Interviewer: How does a binder grip a surface where acidic side chains, which prefer water, lie among tyrosines and leucines, which prefer cover? That is the problem at this site on a bacterial protein containing DUF1566.

The target sequence is: MKKLLFTGLLLVASTLFAERVFVDKSTSLIWQDHQDNQELSITYYQSQEYCANLVIGKYSDFRLPTLVELQSIVDYKSYDPAIKKGFDYVSNEYYWSTTPFADDAKTVWLIHFRKGERTVKAMHYDRHIRCVQSSK

The starting binder, a nanobody, is: EVQLVESGGGLVQAGGSLRLSCAASGFTFSYIDLGWYRQAPGKQRVVVASIDYGGSTSYPDSVKGRFTISRDNAKNTVYLQMNSLKPEDTAVYYCAKESHDDDDSHHWGQGTQVTVSS

Predicted starting complex, target first:
């Protein structure tokens, strides 16, 4: 009477989180493309610190984008999310920009990537992030 | 979505201790605020510990001095140390990202059962 031992060798697949950028030659911008861009939602203030501390390979000059920069990756031919092809990690929700709302110093412009629409939100709310730097 | 998985629950005698763990995957953990919540049968889910991304903690009076939340950002894990357990601590315990403005509901995992016998 033999019991089959199901002690299979547990192959631990090394989940190397590949640090990746999306290079947008049309705007000379280099964008973060990481699971955080899909999964992480934090305040404007936390997002500024996050991007300032971000290092991907040789790229170490990341920041939150301006509204114009964030709009440059919107693709209205797409829906849910309305973003240029080539990004692996995308939420269809709101993403921070640094562009201030003129009428309230604690409010900034964002893009809602479900349809690619701009809106305004107060800085203390949790929203998604996608860090950017200039080509250099 | 943030995904967090609770473990470490069980049956314990009154006056005993348990340590709960909550493991995150798929994101950079060190930039989020976290909390432990509990739900007893027939009751609402309530917060029992909070920790912000800078490490500042908060507790309701019912558990203050007995429960300690902590985080290990290198392991993407948050802990709840529960000492001097009482039968009224019996509940399912959940960890979750704390939201500052929650236009969406929390995404709860299965939780971990804690049962304190008298």
């Amino acid at each position: 009477m033999k019991k089959l031992l199901f002690t299979g060798l547990l192959l631990v697949a090394s989940t190397l989180f590949a640090e990746r950028v999306f290079v947008d030659k049309s705007t000379s911008l280099i964008w973060q493309d990481h699971q955080d861009n899909q999964e992480l939602s934090i305040t404007y203030y936390q997002s500024q610190e996050y991007c300032a501390n971000l290092v991907i390979g040789k790229y170490s000059d990341f920041r939150l984008p301006t509204l114009v920069e964030l709009q440059s990756i919107v693709d209205y031919k797409s829906y849910d999310p309305a973003i240029k092809k080539g990004f692996d990690y995308v939420s269809n929700e709101y993403y921070w920009s640094t562009t201030p709302f003129a009428d309230d110093a604690k409010t900034v412009w964002l893009i809602h990537f479900r349809k690619g629409e701009r809106t305004v939100k107060a800085m203390h709310y949790d929203r998604h992030i996608r860090c950017v730097q200039s080509s250099k | 979505e943030v995904q967090l998985v609770e473990s470490g629950g069980g049956l314990v005698q009154a006056g005993g201790s348990l340590r709960l763990s909550c493991a995150a995957s798929g994101f950079t953990f060190s930039y989020i605020d976290l909390g432990w919540y509990r739900q007893a049968p027939g009751k609402q889910r309530v917060v029992v510990a909070s920790i912000d991304y800078g490490g500042s903690t908060s507790y309701p009076d019912s558990v203050k001095g007995r429960f300690t939340i902590s985080r290990d950002n290198a392991k993407n894990t948050v802990y709840l140390q529960m000492n001097s357990l009482k039968p009224e601590d019996t509940a399912v315990y959940y960890c979750a990202k704390e939201s500052h403005d929650d236009d969406d509901s929390h995404h709860w995992g299965q939780g971990t059962q804690v049962t304190v016998s008298s």

Designer: It has to match both kinds of chemistry with its loops, CDR1, CDR2 and CDR3. All structures and binding effects here are computed, and none has been checked by experiment. Numbering is sequential along each chain, not by an antibody scheme.

Interviewer: The first trial puts glutamine in place of the binder's Tyr53, in CDR2. What happens?

Designer: Predicted binding is reduced, so the starting design remains the running best. Tyr53 rests against the target's Gln46, and with glutamine the binder has no reliable placement. A flexible amide may be a poor replacement for a broad ring.

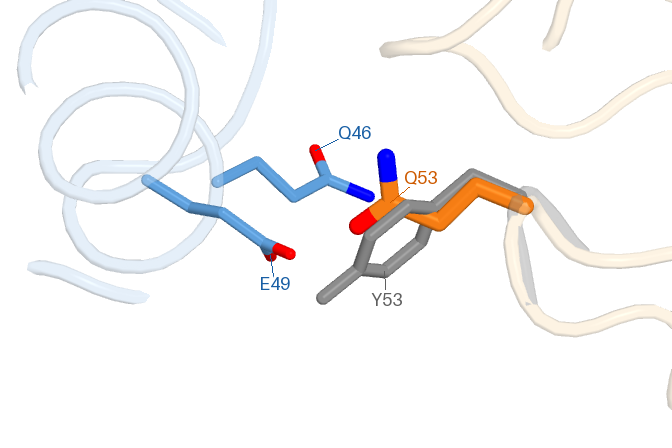
Glutamine in place of Tyr53, overlaid on the earlier pose, with the old side chain gray, the new one orange and target Gln46 and Glu49 blue. The close-ups each come from a single predicted structure, whose polar contacts are dashed; the text follows the consensus of the predictions, so the two can differ.

Interviewer: What about asparagine in place of Phe27, glycine in place of Tyr53 and alanine in place of Asp103, one in each loop?

Designer: The calculation disfavors the set, and it is dropped. Phe27 only grazes target Asp36, Glu39 and Leu40, but the ring against target Gln46 also goes, as does the charge that pairs with target Arg127. The new pose is uncertain, and the blame cannot be divided.

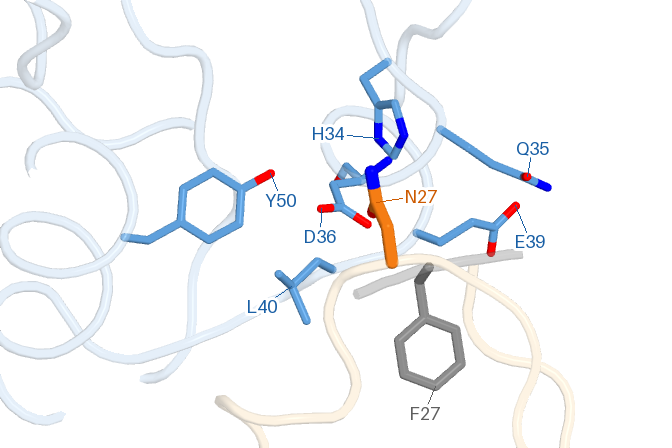
Asparagine in place of Phe27, overlaid on the earlier pose near target Asp36, Glu39 and Leu40.

Interviewer: And alanine in place of the binder's Tyr31, aspartate in place of Lys97 and asparagine in place of Asp101?

Designer: Predicted affinity falls, and none is kept. Tyr31 lies against target Glu49 and Tyr50, while Lys97 hydrogen-bonds to the backbone of target Ser41 and forms a salt bridge with target Asp126. Losing the ring or reversing the charge could each hurt, though no dependable pose shows how.

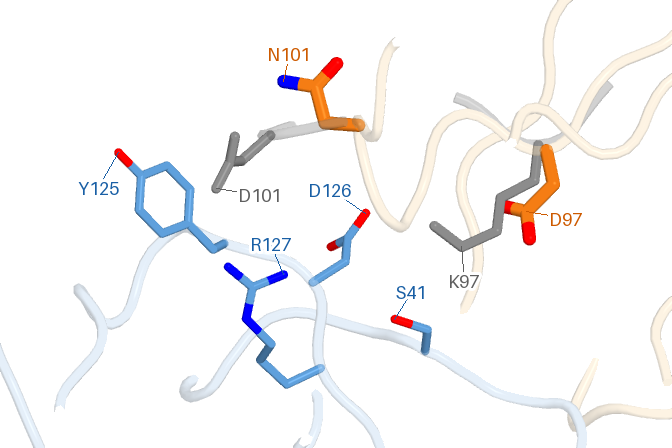
Asparagine in place of Asp101 and aspartate in place of Lys97, overlaid on the earlier pose near target Ser41, Tyr125 and Asp126.

Interviewer: What does arginine in place of Gly54 do in CDR2?

Designer: The modelled interaction gets stronger, making this the running best. Glycine has no steady contact, whereas arginine forms a salt bridge with target Glu49, the likely source of the gain. In CDR3, Asp102 gains a hydrogen bond to target Tyr125, and Asp101 gains one to the backbone of target Asp126, though that brings two negative charges close.

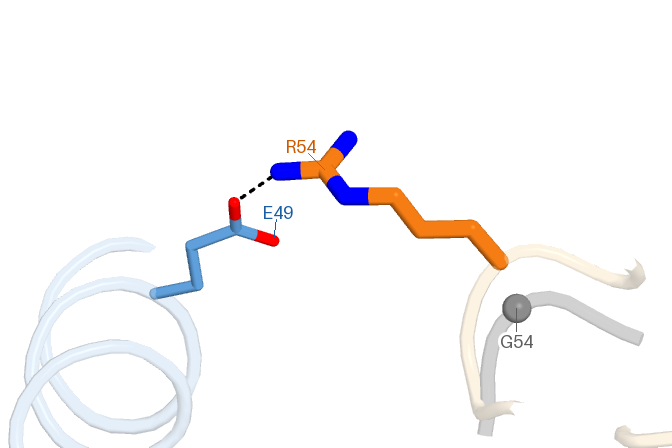
Arginine in place of Gly54, with target Glu49.

Interviewer: How does alanine in place of Thr28 fare in CDR1?

Designer: Predicted binding is essentially unchanged, so threonine stays. Its hydrogen bonds to target Asp36 and packing against target Tyr50 give way to glancing contacts, and binder Lys97 loses its salt bridge. Those bonds may be worth little overall, since water competes for the same partners.

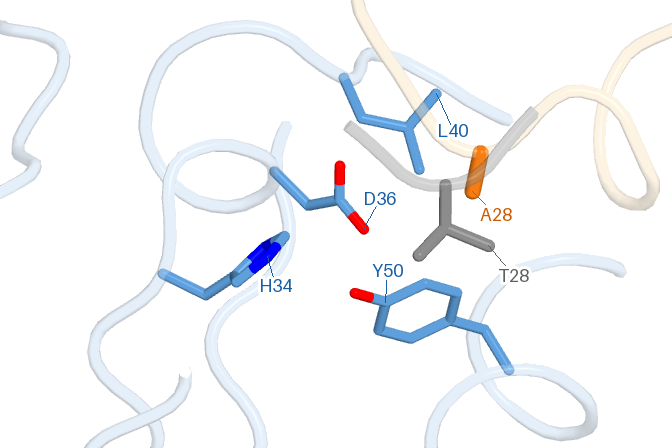
Alanine in place of Thr28, with target Asp36, Leu40 and Tyr50.

Interviewer: Suppose the binder has histidine in place of Gly26, asparagine in place of Thr28 and isoleucine in place of Asp101?

Designer: It is predicted to bind far worse and is discarded. In the running best, Gly26 skims target His34 and Gln35, Thr28 bonds to target Asp36, and Asp101 forms a salt bridge with target Arg127. Histidine may crowd its neighbors, and isoleucine cannot pair with a charge, but without a trustworthy pose these are guesses.

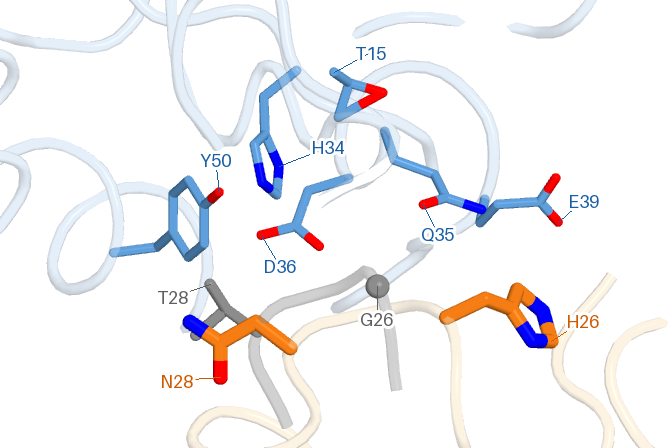
Asparagine in place of Thr28 and histidine in place of Gly26, with target His34, Gln35 and Asp36.

Interviewer: What comes of leucine in place of Ile32, in CDR1?

Designer: Predicted affinity stays about level, and the running best stands. Isoleucine brushes target Leu40 and Ile42, while leucine, branching farther from the backbone, settles against Leu40. The closer contact brings no evident benefit here.

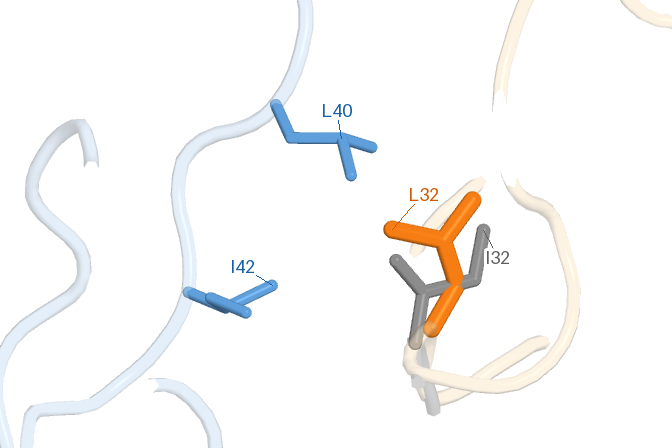
Leucine in place of Ile32, with target Leu40 and Ile42.

Interviewer: Next the binder takes alanine in place of Ser30, asparagine in place of Ser58 and asparagine in place of His106. What follows?

Designer: Predicted binding is improved, and all three carry forward. None of these positions touches the target steadily, before or after, and binder Lys97 loses its salt bridge to target Asp126. The contacts do not explain this gain.

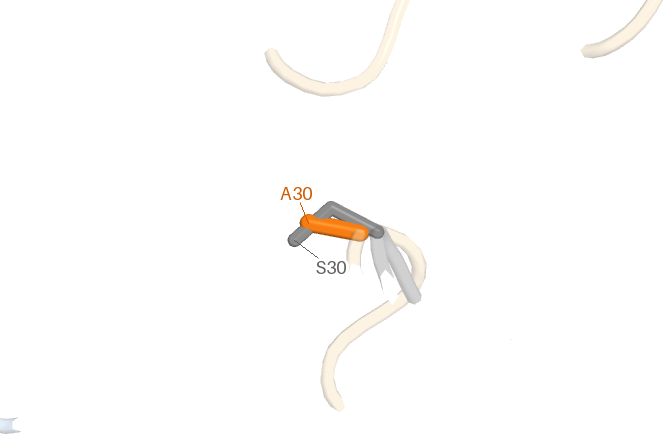
Alanine in place of Ser30, with no target residue near enough to draw.

Interviewer: What if alanine in place of Thr28 and leucine in place of Ile32 come together, with histidine back in place of Asn106?

Designer: The combination is favored by the calculation and becomes the running best. Ala28 gives up threonine's bonds to target Asp36 and nestles against target Leu40 and Tyr50, while binder Phe27 now packs against target Tyr50, Asn53 and Leu54. Leu32 makes only light contact, and His106 nothing steady. The binder also loses Tyr31's hydrogen bond to target Asn53 and CDR3 contacts with target Tyr125. Better nonpolar packing plausibly outweighs those losses, but this trial cannot credit any one substitution.

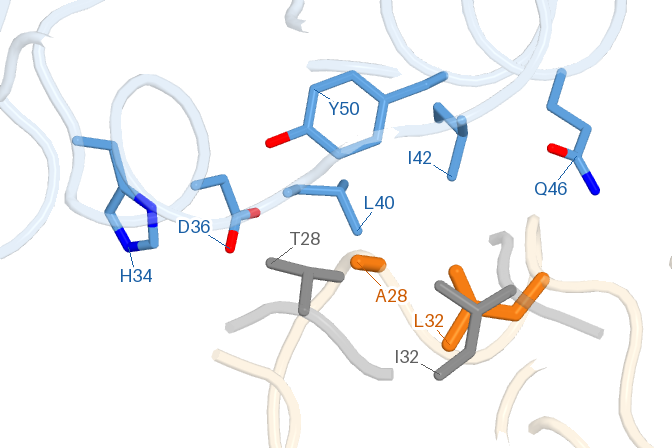
Alanine in place of Thr28 and leucine in place of Ile32, with target Asp36, Leu40, Ile42 and Tyr50.

Interviewer: And tyrosine in place of Asp33, in CDR1?

Designer: Predicted affinity falls sharply, so aspartate stays. Asp33 hydrogen-bonds to target Gln46, and the tyrosine variant finds no convincing pose. A large ring probably cannot fit where the short carboxylate makes that bond.

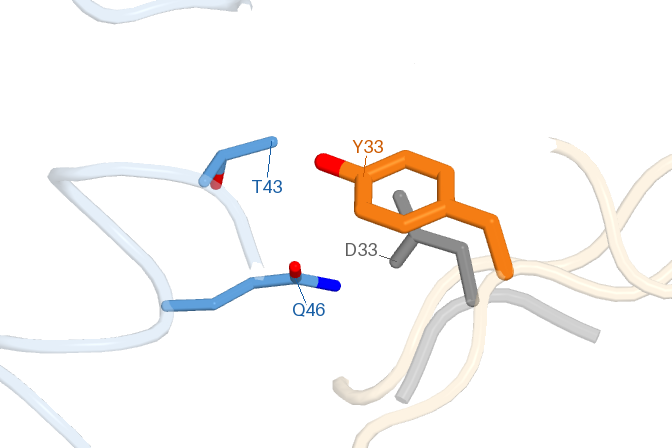
Tyrosine in place of Asp33, with target Thr43 and Gln46.

Interviewer: How about aspartate in place of the binder's Ala28, glycine in place of Ser99 and leucine in place of Asp101?

Designer: The modelled interaction gets much weaker, and the set is rejected. Aspartate brings charge where alanine meets target Leu40 and Tyr50, glycine may loosen CDR3 beside target Asp126, and leucine cannot keep the salt bridge to target Arg127. Any of these could matter, as the pose is unresolved.

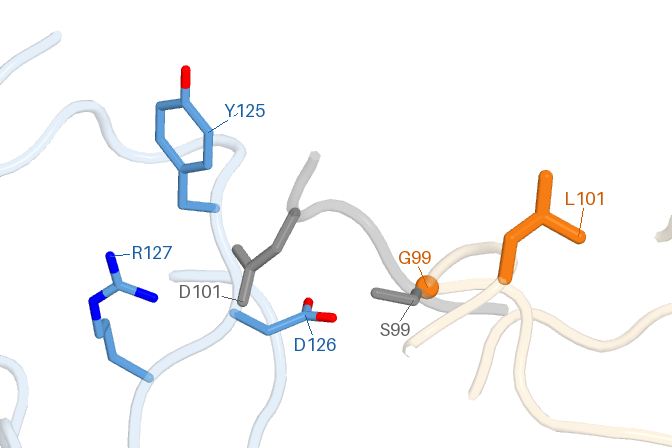
Leucine in place of Asp101 and glycine in place of Ser99, overlaid on the earlier pose near target Tyr125, Asp126 and Arg127.

Interviewer: What happens with just isoleucine back in place of the binder's Leu32?

Designer: Predicted binding is reduced, so leucine is retained. Both touch the target lightly, but with isoleucine, binder Phe27 loses its packing against target Tyr50, Asn53 and Leu54, even as hydrogen bonds to target Asp36, Asn53 and Tyr125 return. Leucine may shape CDR1 so that Phe27 can pack. Since the two were about equal earlier, that effect seems to depend on other binder residues, perhaps Ala28.

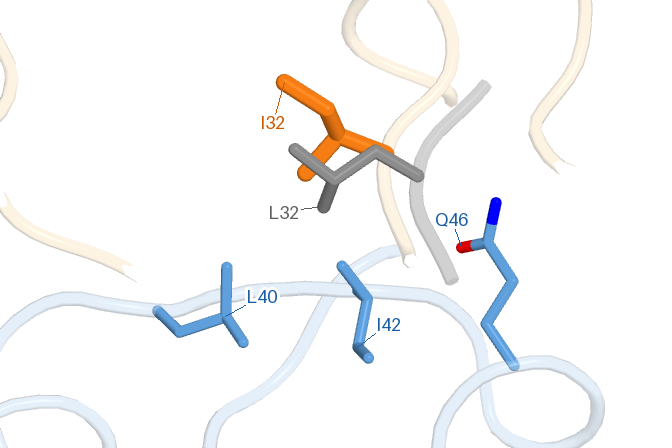
Isoleucine in place of Leu32, with target Leu40, Ile42 and Gln46.

Interviewer: Still in CDR1, what about methionine in place of Phe27 with histidine in place of Leu32?

Designer: The pair is strongly disfavored by the calculation, and neither is kept. Methionine removes the ring lying against target Tyr50, Asn53 and Leu54, and histidine adds polarity near target Leu40 and Ile42. Either might disrupt the nonpolar patch, although the variant cannot be placed with confidence.

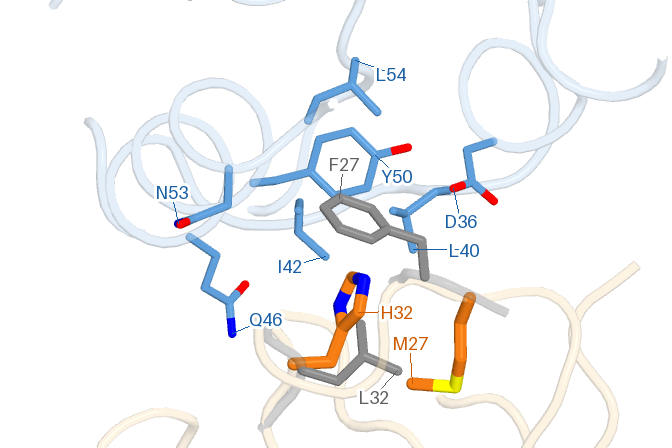
Methionine in place of Phe27 and histidine in place of Leu32, overlaid on the earlier pose near target Leu40, Ile42, Tyr50 and Leu54.

Interviewer: And phenylalanine in place of the binder's Tyr31 with asparagine in place of Asp101?

Designer: Predicted affinity rises, giving a new running best. Phe31 keeps tyrosine's packing against target Glu49, Tyr50 and Asn53 and its backbone hydrogen bond to target Gln46. Asn101 still bonds to the backbone of target Asp126, now packs against that residue, and trades the salt bridge with target Arg127 for a hydrogen bond. Relief of charge repulsion beside Asp126 is a plausible reason, but the substitutions are not separated. Asn101 also appears in an earlier disfavored set, where its companions may have been responsible.

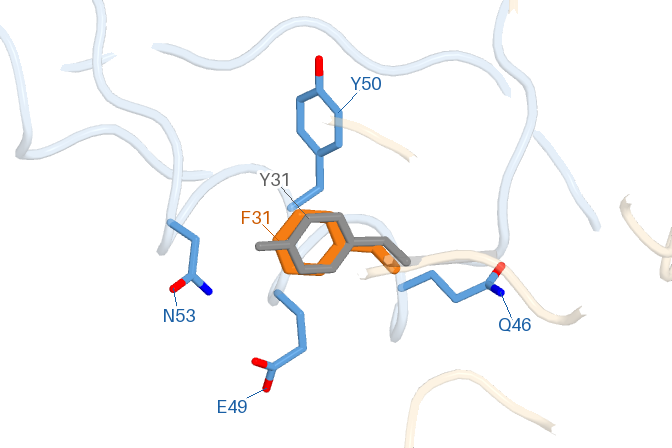
Phenylalanine in place of Tyr31, with target Gln46, Glu49, Tyr50 and Asn53.

Interviewer: What about tyrosine in place of the binder's Phe31, isoleucine in place of Leu32 and isoleucine in place of Glu98?

Designer: That variant is predicted to bind worse and is set aside. Tyr31 hydrogen-bonds to target Asn53 but lacks the backbone bond to target Gln46, while positions 32 and 98 keep their faint contacts. Binder Asp102 gains packing against target Tyr125, but Phe27 loses it with target Asn53, and Asn101 with target Asp126. This fits the previous cost of restoring isoleucine at 32, without isolating it.

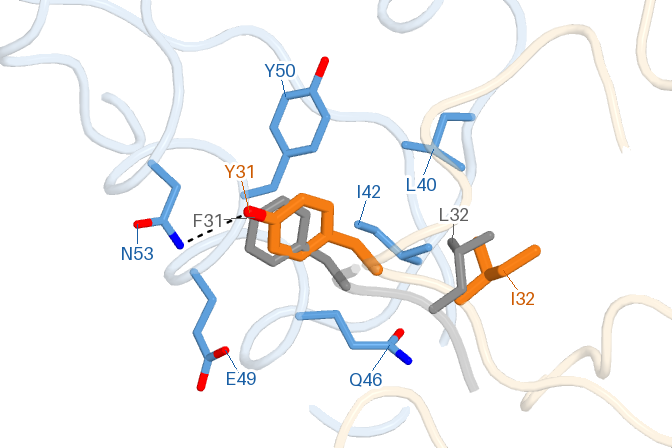
Tyrosine in place of Phe31 and isoleucine in place of Leu32, with target Leu40, Gln46, Tyr50 and Asn53.

Interviewer: Which design comes out best overall?

Designer: The one carrying Ala28, Ala30, Phe31, Leu32, Arg54, Asn58 and Asn101. It is predicted to bind far better than the start, with a confidently modelled interface.

Its sequence is: EVQLVESGGGLVQAGGSLRLSCAASGFAFAFLDLGWYRQAPGKQRVVVASIDYRGSTNYPDSVKGRFTISRDNAKNTVYLQMNSLKPEDTAVYYCAKESHNDDDSHHWGQGTQVTVSS

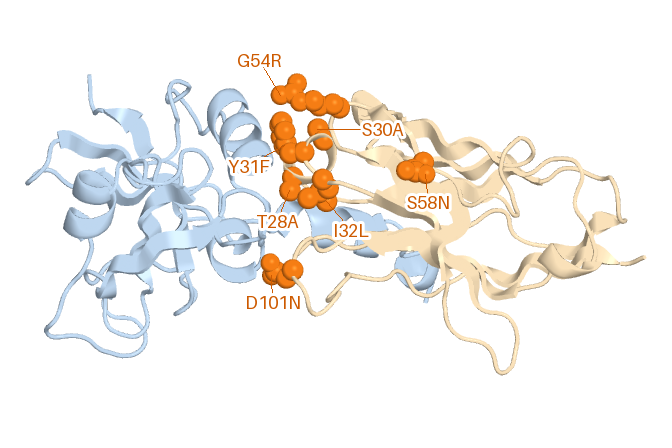
The final complex, with the target pale blue, the binder pale orange and side chains that differ from the start as orange spheres.

Interviewer: So what does this target want from a binder?

Designer: The predictions favor a nonpolar CDR1 face over target Leu40, Tyr50 and Leu54, with rings at binder positions 27 and 31, a small residue at 28 and, in that setting, leucine at 32. Beside it, binder Asp33 and Tyr53 engage target Gln46, and Arg54 supplies a positive partner for target Glu49. In CDR3 they favor polar side chains: Lys97 for the backbone of target Ser41, His100 for target Thr43 and Asp126, and Asn101 for target Asp126 and Arg127.

They disfavor a bulky ring at 33 and losing the ring at 53. With less certainty, because the substitutions come in groups, they also argue against acid at 28 or 97, greasy side chains at 101, and giving up Phe27.